Designing a minibinder against cytochrome c oxidase assembly factor 6

The target is cytochrome c oxidase assembly factor 6.

Target sequence: MINFLFVFGAVMTAPNSAERKACWDARDHLWKCLDDNDDNVASCQRFQSEFEAKCPAQWVKYFTKRRDFLKYKEKMQTEGFAPAEGPQGAS

Starting binder sequence: PSPELEARGKRKLGVIEYEAMMIVMGIERGADPDSPAVRAEIRRVIRETDSQDVKVVLSSFLQ

Co-folded model of the target and the binder:
């Protein structure tokens, strides 16, 4: 009955909270850098590379879309499609 | 070719992607991905979406 070691030789833990935590931590570090640098990616390239290294490609695409959507939504709430109807022609 | 079918598909695609985003954000905020209600929503969105990226992201919670 020693052969159950072969059954246990495979990873018993699924890709799990530890791997997700590494990906989500890298995401948080990148997003903090972008927040601190007005979304200047050139200043945050090291964090971008780490994010892409720690996260599966599908998660990278998902988080990138999510940040773009939430930034757009925040802009719409603050500016209302840009202030095209701001103080009308006061000139 | 049927332009009405394409227009309907575009509308449904936007709604499903939004629902997927809400599921993931809910789990980040503490929703339990092992609960029957959350798992049912995950499986429904996987079934309904045309996006392979969404399928992969949501399937990671079912493992």
């Amino acid at each position: 009955m020693i052969n159950f070691l072969f059954v246990f030789g495979a990873v018993m833990t699924a890709p799990n909270s530890a791997e997700r935590k590494a990906c989500w931590d890298a995401r948080d570090h990148l997003w903090k850098c972008l927040d601190d640098n007005d979304d200047n990616v050139a200043s945050c390239q090291r964090f971008q590379s780490e994010f892409e290294a720690k996260c599966p490609a599908q998660w990278v695409k998902y988080f990138t879309k999510r940040r773009d959507f939430l930034k757009y939504k925040e802009k719409m709430q603050t500016e209302g499609f840009a202030p095209a109807e701001g103080p009308q022609g006061a000139s | 070719p049927s332009p009405e079918l394409e227009a309907r598909g575009k509308r449904k695609l936007g709604v499903i992607e939004y629902e997927a985003m809400m599921i993931v954000m809910g789990i980040e905020r503490g929703a339990d991905p092992d609960s029957p209600a959350v798992r049912a929503e995950i499986r429904r969105v996987i079934r309904e979406t045309d996006s392979q990226d969404v399928k992969v992201v949501l399937s990671s919670f079912l493992q």

All structures and binding outcomes here are predictions, with no affinity measurements behind them.

Q: What do V57T and Q63V do to the starting binder?

A: The pair is computed to be about neutral, so the starting design remains the incumbent. In the binder's fourth helix, Val57 rests against target Gln58, Trp59 and Tyr62, and the more polar threonine keeps only the aromatic partners. Binder loop residue 63 loses a faint contact with target Ala14. The pose shifts and binder Asp53 gains a salt bridge to target Lys61, which may offset the losses.

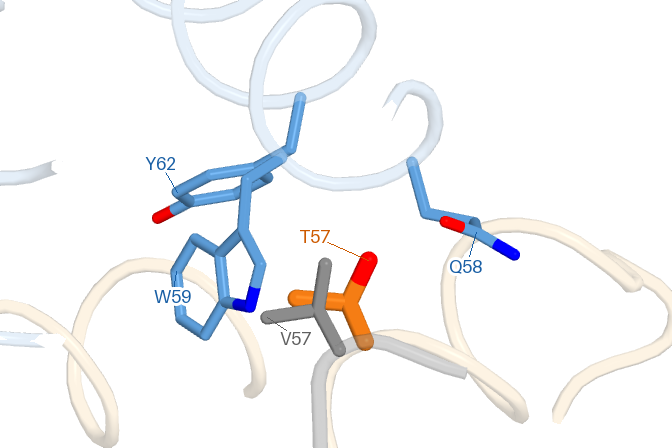
V57T beside target Gln58, Trp59 and Tyr62, with the old side chain in gray overlaid on the new pose, the new one in orange and target residues in blue. These views use one predicted model apiece and draw its polar contacts as dashes; the text counts only contacts that most of the models share.

Q: How does the binder fare with two tryptophans, M21W and F61W?

A: This mutant is computed to be strongly unfavorable. In the incumbent, Met21 of the second helix lies against target Tyr62, Arg66 and Phe69, while Phe61 of the fourth meets target Arg20, Trp24 and Trp59. The mutant cannot be placed reliably on the target. Crowding by the larger rings is plausible, but either mutation could be responsible.

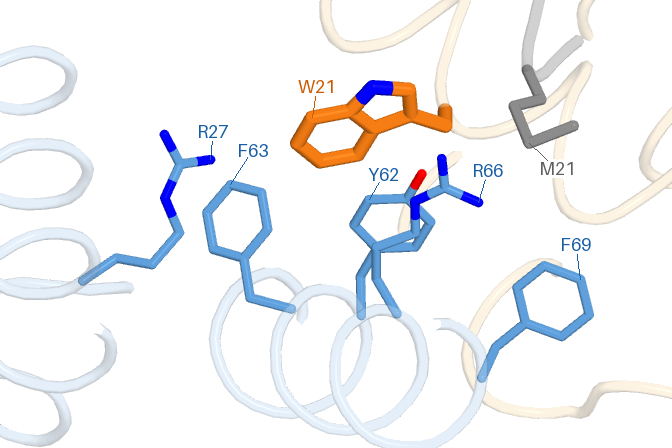
M21W among target Arg27, Tyr62, Phe63, Arg66 and Phe69.

Q: What comes of reversing a charge in the binder's first helix with R8E?

A: The reversal is computed to be favorable, and the mutant becomes the incumbent. Arg8 has no lasting partner, whereas Glu8 hydrogen-bonds to target Tyr72 and touches target Met76. The binder resettles, bringing its Leu5 against target Met76 and Gln77 and its Lys12 against target Tyr72. Removing a positive charge may help this helix approach a lysine-rich stretch of the target, so the gain need not come from the hydrogen bond.

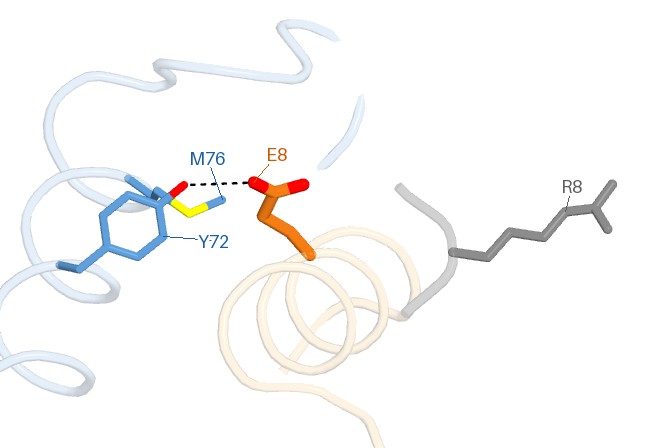
R8E with target Tyr72 and Met76, the old binder overlaid on the new pose.

Q: What happens when F61D puts an acid in the fourth helix?

A: The computed effect is highly unfavorable. Binder Phe61 offers a broad nonpolar face to target Arg20, Trp24 and Trp59, and with aspartate no dependable pose emerges. Although an arginine is nearby, a short, charged side chain probably cannot replace a ring against the tryptophans.

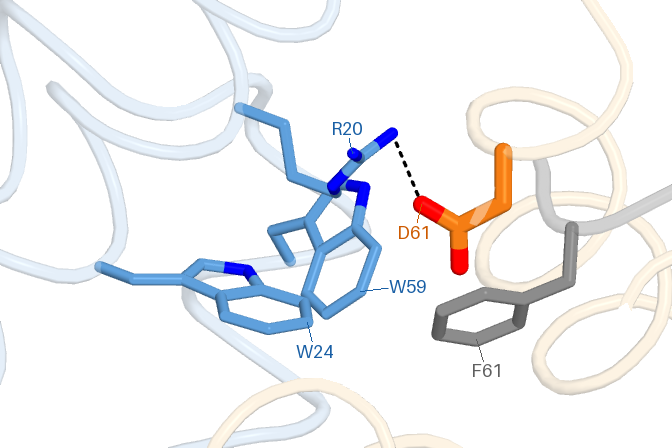
F61D near target Arg20, Trp24 and Trp59.

Q: How do G9L in the first helix and M25E in the second work out?

A: Together they are computed to be favorable, and both join R8E in the incumbent. Binder Gly9 only grazes target Phe69, but leucine reaches Phe69, Tyr72 and Lys73, plausibly filling an empty space. Binder Met25 lies against target Arg66 and Leu70; glutamate gives up Leu70 and adds a salt bridge to Arg66. The pose also moves, drawing binder Glu17 and Met21 against target Lys65 and taking binder Glu8 off target Met76. This mutant alone cannot divide the credit.

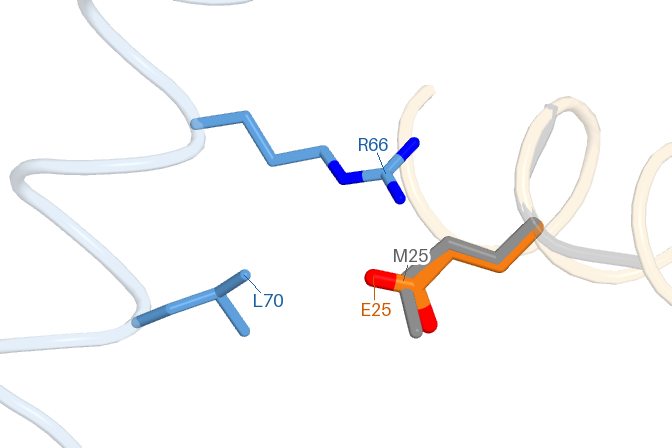
M25E with target Arg66 and Leu70, the old binder overlaid on the new pose.

Q: What is the effect of E28S in the second helix?

A: It is computed to be unfavorable by a wide margin. Binder Glu28 leans on target Trp24 and forms salt bridges with target Arg27 and Arg66. Serine keeps the tryptophan contact but has no charge to pair with the arginines. Binder Val24 and Ile27 now also touch target Trp24, which apparently cannot make up for the missing charge.

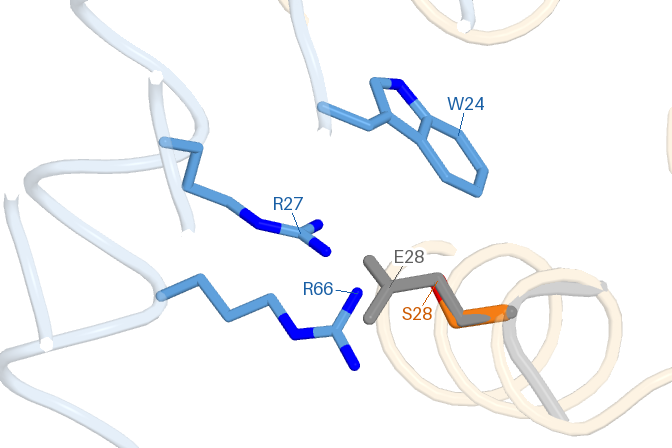
E28S with target Trp24, Arg27 and Arg66, the old binder overlaid on the new pose.

Q: Suppose the first helix takes two isoleucines, E8I and K12I. What follows?

A: The combination is computed to be unfavorable and is dropped. Binder position 8 trades its hydrogen bond to target Tyr72 for a glancing contact with target Met76. Binder Ile12 touches Tyr72, as the lysine does. The lost bond is the visible difference, but the cost could also lie in a branched, nonpolar side chain at position 12.

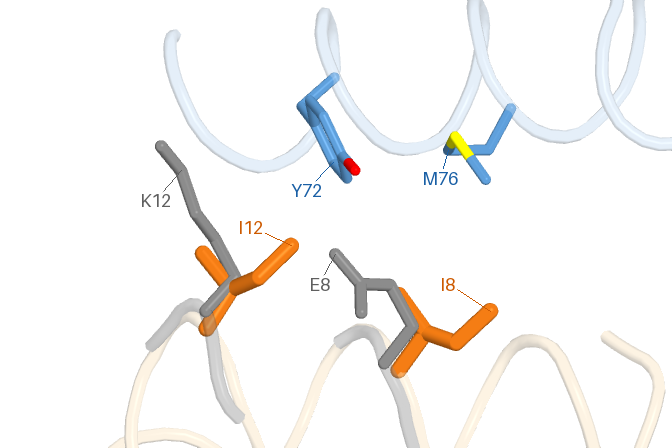
E8I and K12I beside target Tyr72 and Met76.

Q: What about K12A together with M22Q?

A: This pair is computed to be favorable, and both mutations are carried into the new incumbent. Binder Ala12 still meets target Tyr72, and position 22 in the second helix has no persistent target contact before or after. The contacts do not explain the gain. Alanine's preference for helices or the removal of another positive charge may help, but neither mutation is tested alone.

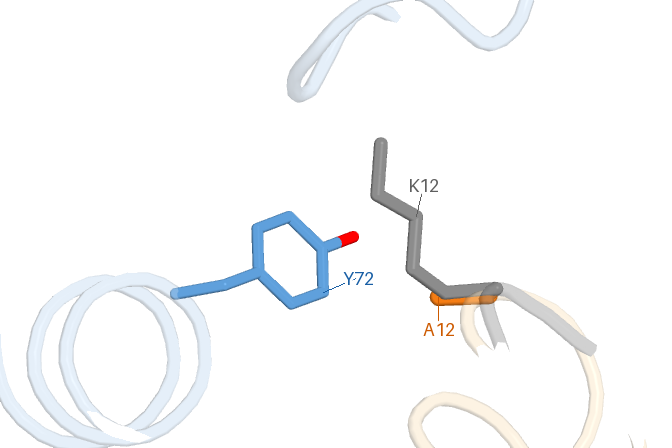
K12A next to target Tyr72, the old binder overlaid on the new pose.

Q: How does the binder respond when two valines change, through V24L and V56E?

A: The result is computed to be unfavorable. In the second helix, binder Val24 sits against target Trp59 and Tyr62, and leucine retains only Tyr62. In the fourth, Glu56 keeps the valine's contact with target Gln58. Binder Val57 also leaves target Tyr62, and binder Glu17 fits less closely against target Lys65. The longer leucine may disturb the fit, though the new charge could contribute.

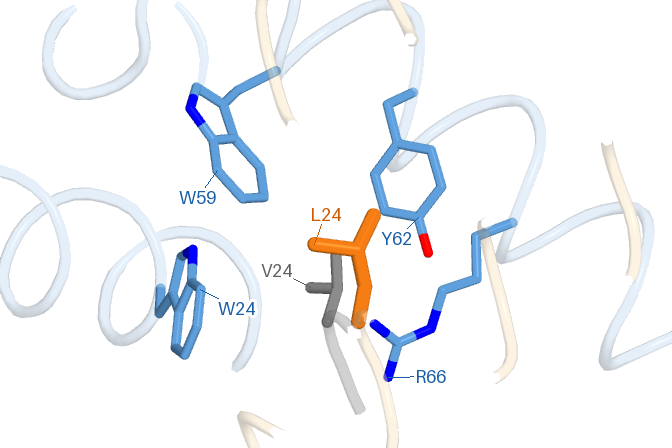
V24L among target Trp24, Trp59, Tyr62 and Arg66.

Q: What if E8I is paired with E25M, which restores the original methionine?

A: The computed outcome is essentially unchanged, and the incumbent stays. Binder Ile8 meets target Phe81 in place of the hydrogen bond to Tyr72. Binder Met25 still lies along target Arg66, without the salt bridge. Neither polar interaction seems essential, which suggests that G9L supplies much of the earlier gain shared with M25E.

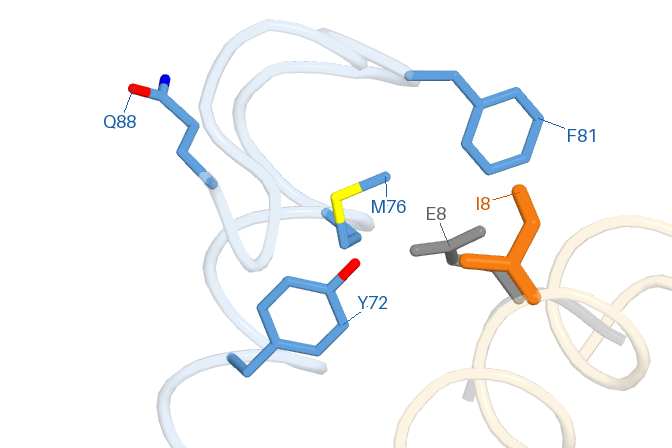
E8I in the double mutant, with target Tyr72, Met76, Phe81 and Gln88.

Q: And what does E8I do by itself?

A: Alone it is computed to be neutral and is not kept. Binder Ile8 again exchanges target Tyr72 for Phe81, while binder Leu5 slips off target Met76. Since this mutant and the last fare alike, glutamate and methionine look interchangeable at position 25. The result also points toward K12I as the liability in the double isoleucine mutant, although the incumbent has changed since then.

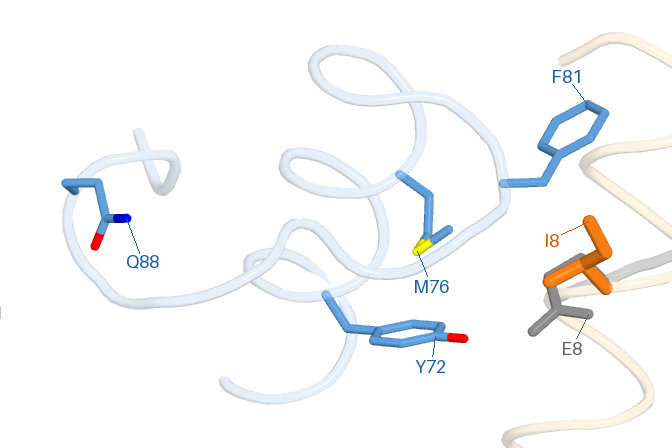
E8I alone, with target Tyr72, Met76, Phe81 and Gln88.

Q: Where does V24W, in the second helix, leave the design?

A: The mutation is computed to be strongly unfavorable. Tryptophan keeps the valine's partners, target Trp59 and Tyr62, adds target Trp24, Phe63 and Arg66, and hydrogen-bonds to Tyr62. New contacts appear elsewhere too, but binder Glu25 loses its salt bridge to Arg66 and binder Glu28 comes off target Trp24. The large ring probably forces its neighbors into a poorer arrangement. More contacts need not mean better predicted binding.

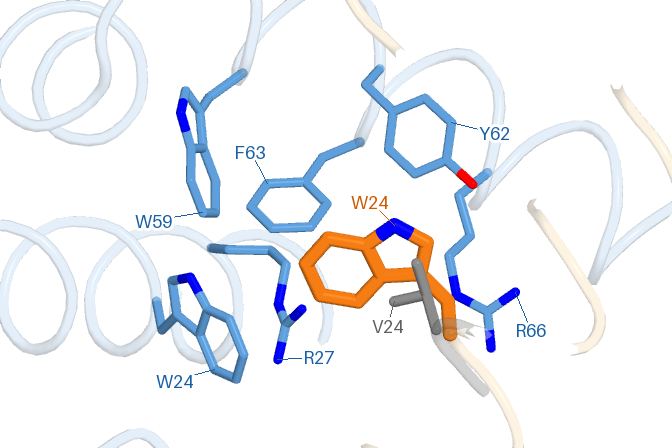
V24W with target Trp24, Trp59, Tyr62, Phe63 and Arg66, the old binder overlaid on the new pose.

Q: How does M21W fare when its companion is V56H?

A: A large unfavorable change is computed. Binder Trp21 keeps the methionine's contacts with target Tyr62, Lys65, Arg66 and Phe69, and binder His56 stays on target Gln58. Farther away, binder Ala12, Glu17 and Tyr18 lose their close fit to target Tyr72, Lys65 and Phe69, respectively. Gains such as a hydrogen bond from binder Ser60 to target Trp59 do not compensate. Both mutants containing Trp21 fare badly, which suggests excess bulk without isolating it.

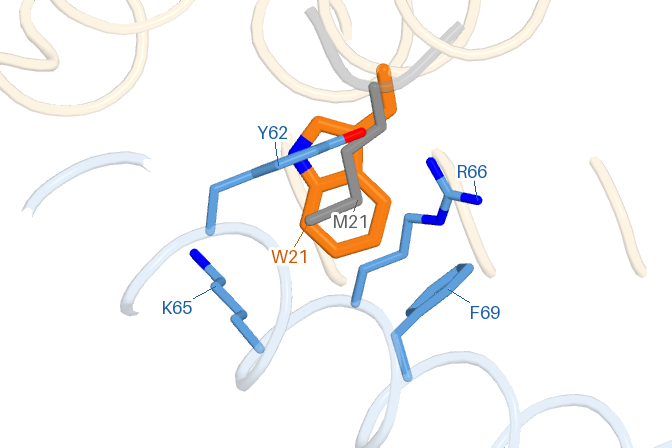
M21W against target Tyr62, Lys65, Arg66 and Phe69.

Q: What does swapping an acid for an amide, E8Q, bring?

A: It is computed to make little difference, so the incumbent keeps Glu8. The hydrogen bond to target Tyr72 gives way to light brushes with Tyr72 and Met76. Glutamate, glutamine and isoleucine all serve about equally, consistent with the idea that R8E helps mainly by removing arginine.

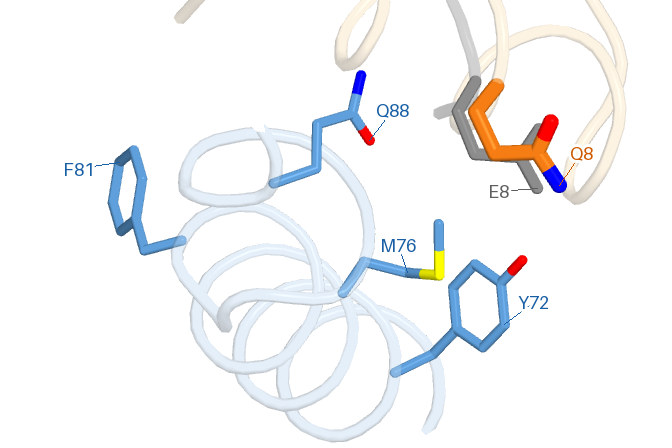
E8Q near target Tyr72, Met76, Phe81 and Gln88.

Q: What happens when two acids become aromatic, with E28W and D53Y?

A: This mutant is computed to be severely unfavorable. The incumbent's Glu28 pairs with target Arg27 and Arg66, and its Asp53, in the fourth helix, touches target Gln58 and Lys61. The mutant has no trustworthy pose from which to read new contacts. Losing the charge at position 28 is a likely cause, given E28S, but D53Y may add to the damage.

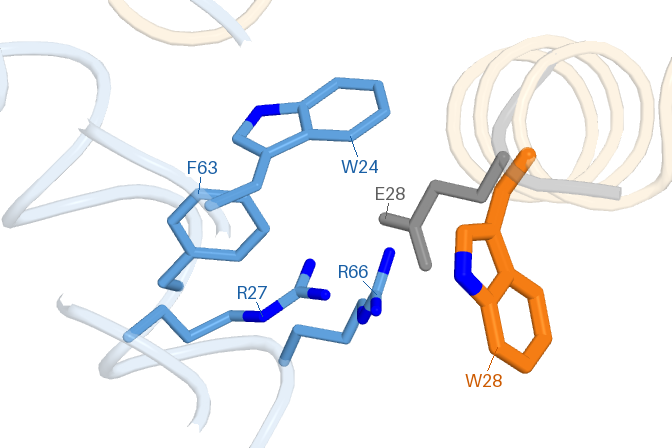
E28W overlaid on the earlier design's pose, with target Trp24, Arg27, Phe63 and Arg66.

Q: How does the first helix take L9V, an exchange between nonpolar residues?

A: The exchange is computed to be very unfavorable. Binder Leu9 spans target Phe69, Tyr72 and Lys73, whereas valine reaches only Lys73, and binder Tyr18 loses Phe69 as well. Valine is shorter and less comfortable in a helix. This position appears to need enough length to reach the aromatic rings.

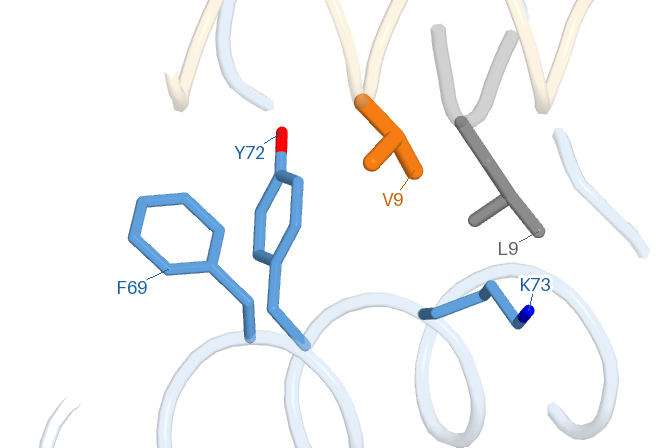
L9V beside target Phe69, Tyr72 and Lys73.

Q: What results from combining E8F with M21D?

A: Their computed effect is strongly unfavorable. Binder Phe8 moves from target Tyr72 to Phe81, as the tolerated isoleucine does. Binder Asp21 makes a salt bridge and a backbone hydrogen bond to target Arg66 but gives up the methionine's broad nonpolar contact. The pose shifts, separating binder Glu17 from target Lys65 and binder Ala12 from target Tyr72. M21D is the likelier culprit, though it is not tested alone.

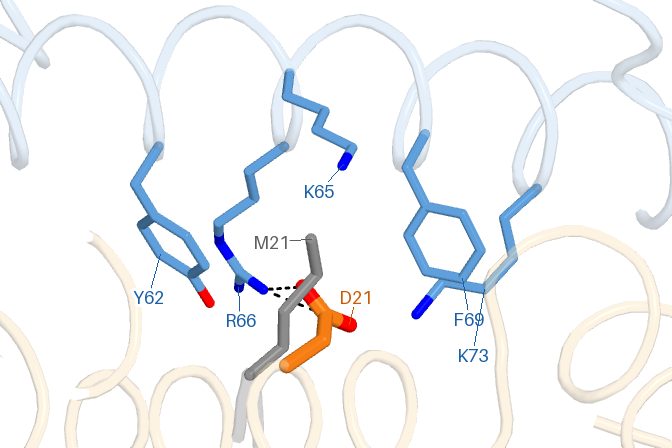
M21D among target Tyr62, Lys65, Arg66, Phe69 and Lys73.

Q: What does shortening an acid in the second helix, E17D, do?

A: The mutant is computed to be roughly level with the incumbent and is not adopted. Binder Glu17 lies alongside target Lys65 and forms a salt bridge with it, while aspartate scarcely reaches the lysine. That ion pair seems to contribute little, perhaps because water competes for both charges.

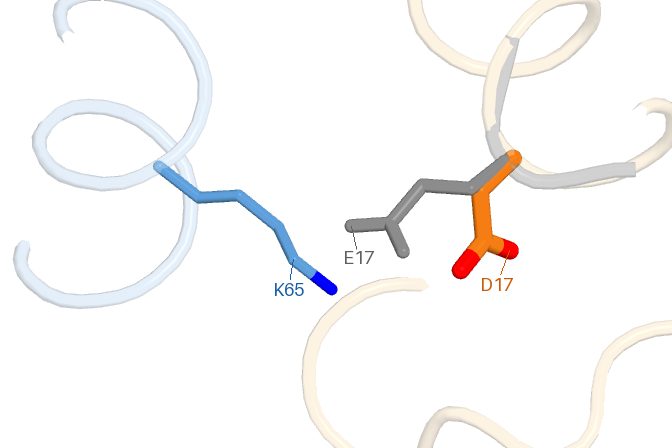
E17D next to target Lys65, the old binder overlaid on the new pose.

Q: How do E8Q and V57E behave together?

A: They are computed to be highly unfavorable. Binder Gln8 leaves target Tyr72 for Phe81, and binder Glu57 keeps the valine's neighbors, target Gln58, Trp59 and Tyr62. Binder Asp53 gains a salt bridge to target Lys61, but the one from binder Glu25 to target Arg66 is among the contacts lost. Because E8Q alone is neutral, V57E is the probable cause. This aromatic patch appears to tolerate a small, uncharged threonine, while a glutamate would pay heavily for shedding its water.

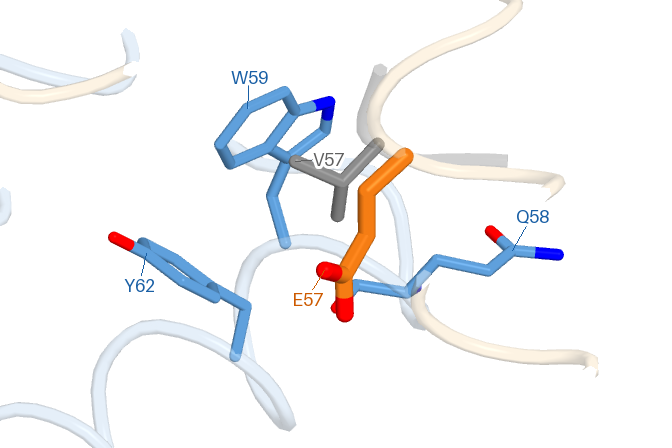
V57E against target Gln58, Trp59 and Tyr62.

The best design overall carries R8E, G9L, K12A, M22Q and M25E. It is computed to be far more favorable than the start, and its interface is predicted with confidence.

Final binder sequence: PSPELEAELKRALGVIEYEAMQIVEGIERGADPDSPAVRAEIRRVIRETDSQDVKVVLSSFLQ

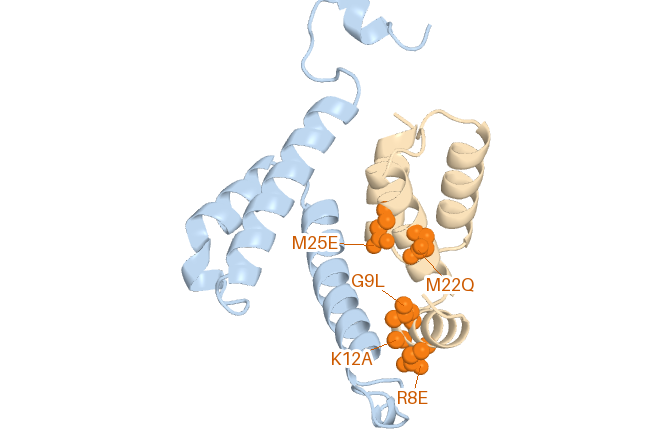
The whole final complex, with the target in pale blue, the binder in pale orange and side chains that differ from the start as orange spheres.

The predictions favor a binder that covers the target's aromatic residues with nonpolar side chains of closely matched size. That means leucine at binder position 9 for target Phe69 and Tyr72, methionine at 21 for target Tyr62 and Phe69, compact valines at 24 and 57 for target Trp59 and Tyr62, and phenylalanine at 61 for target Trp24 and Trp59. The charge that appears to matter most is binder Glu28, paired with target Arg27 and Arg66. Salt bridges from binder positions 17 and 25 look optional, position 8 accepts several replacements for arginine, and Ala12 is favored in combination with Gln22.

On the binder, the predictions argue against shortening Leu9, removing the acid at 28, putting tryptophan at 24 or placing an acid at 61. Evidence from paired mutations also weighs against an acid at 57 and, less firmly, tryptophan or aspartate at 21, leucine at 24 and isoleucine at 12.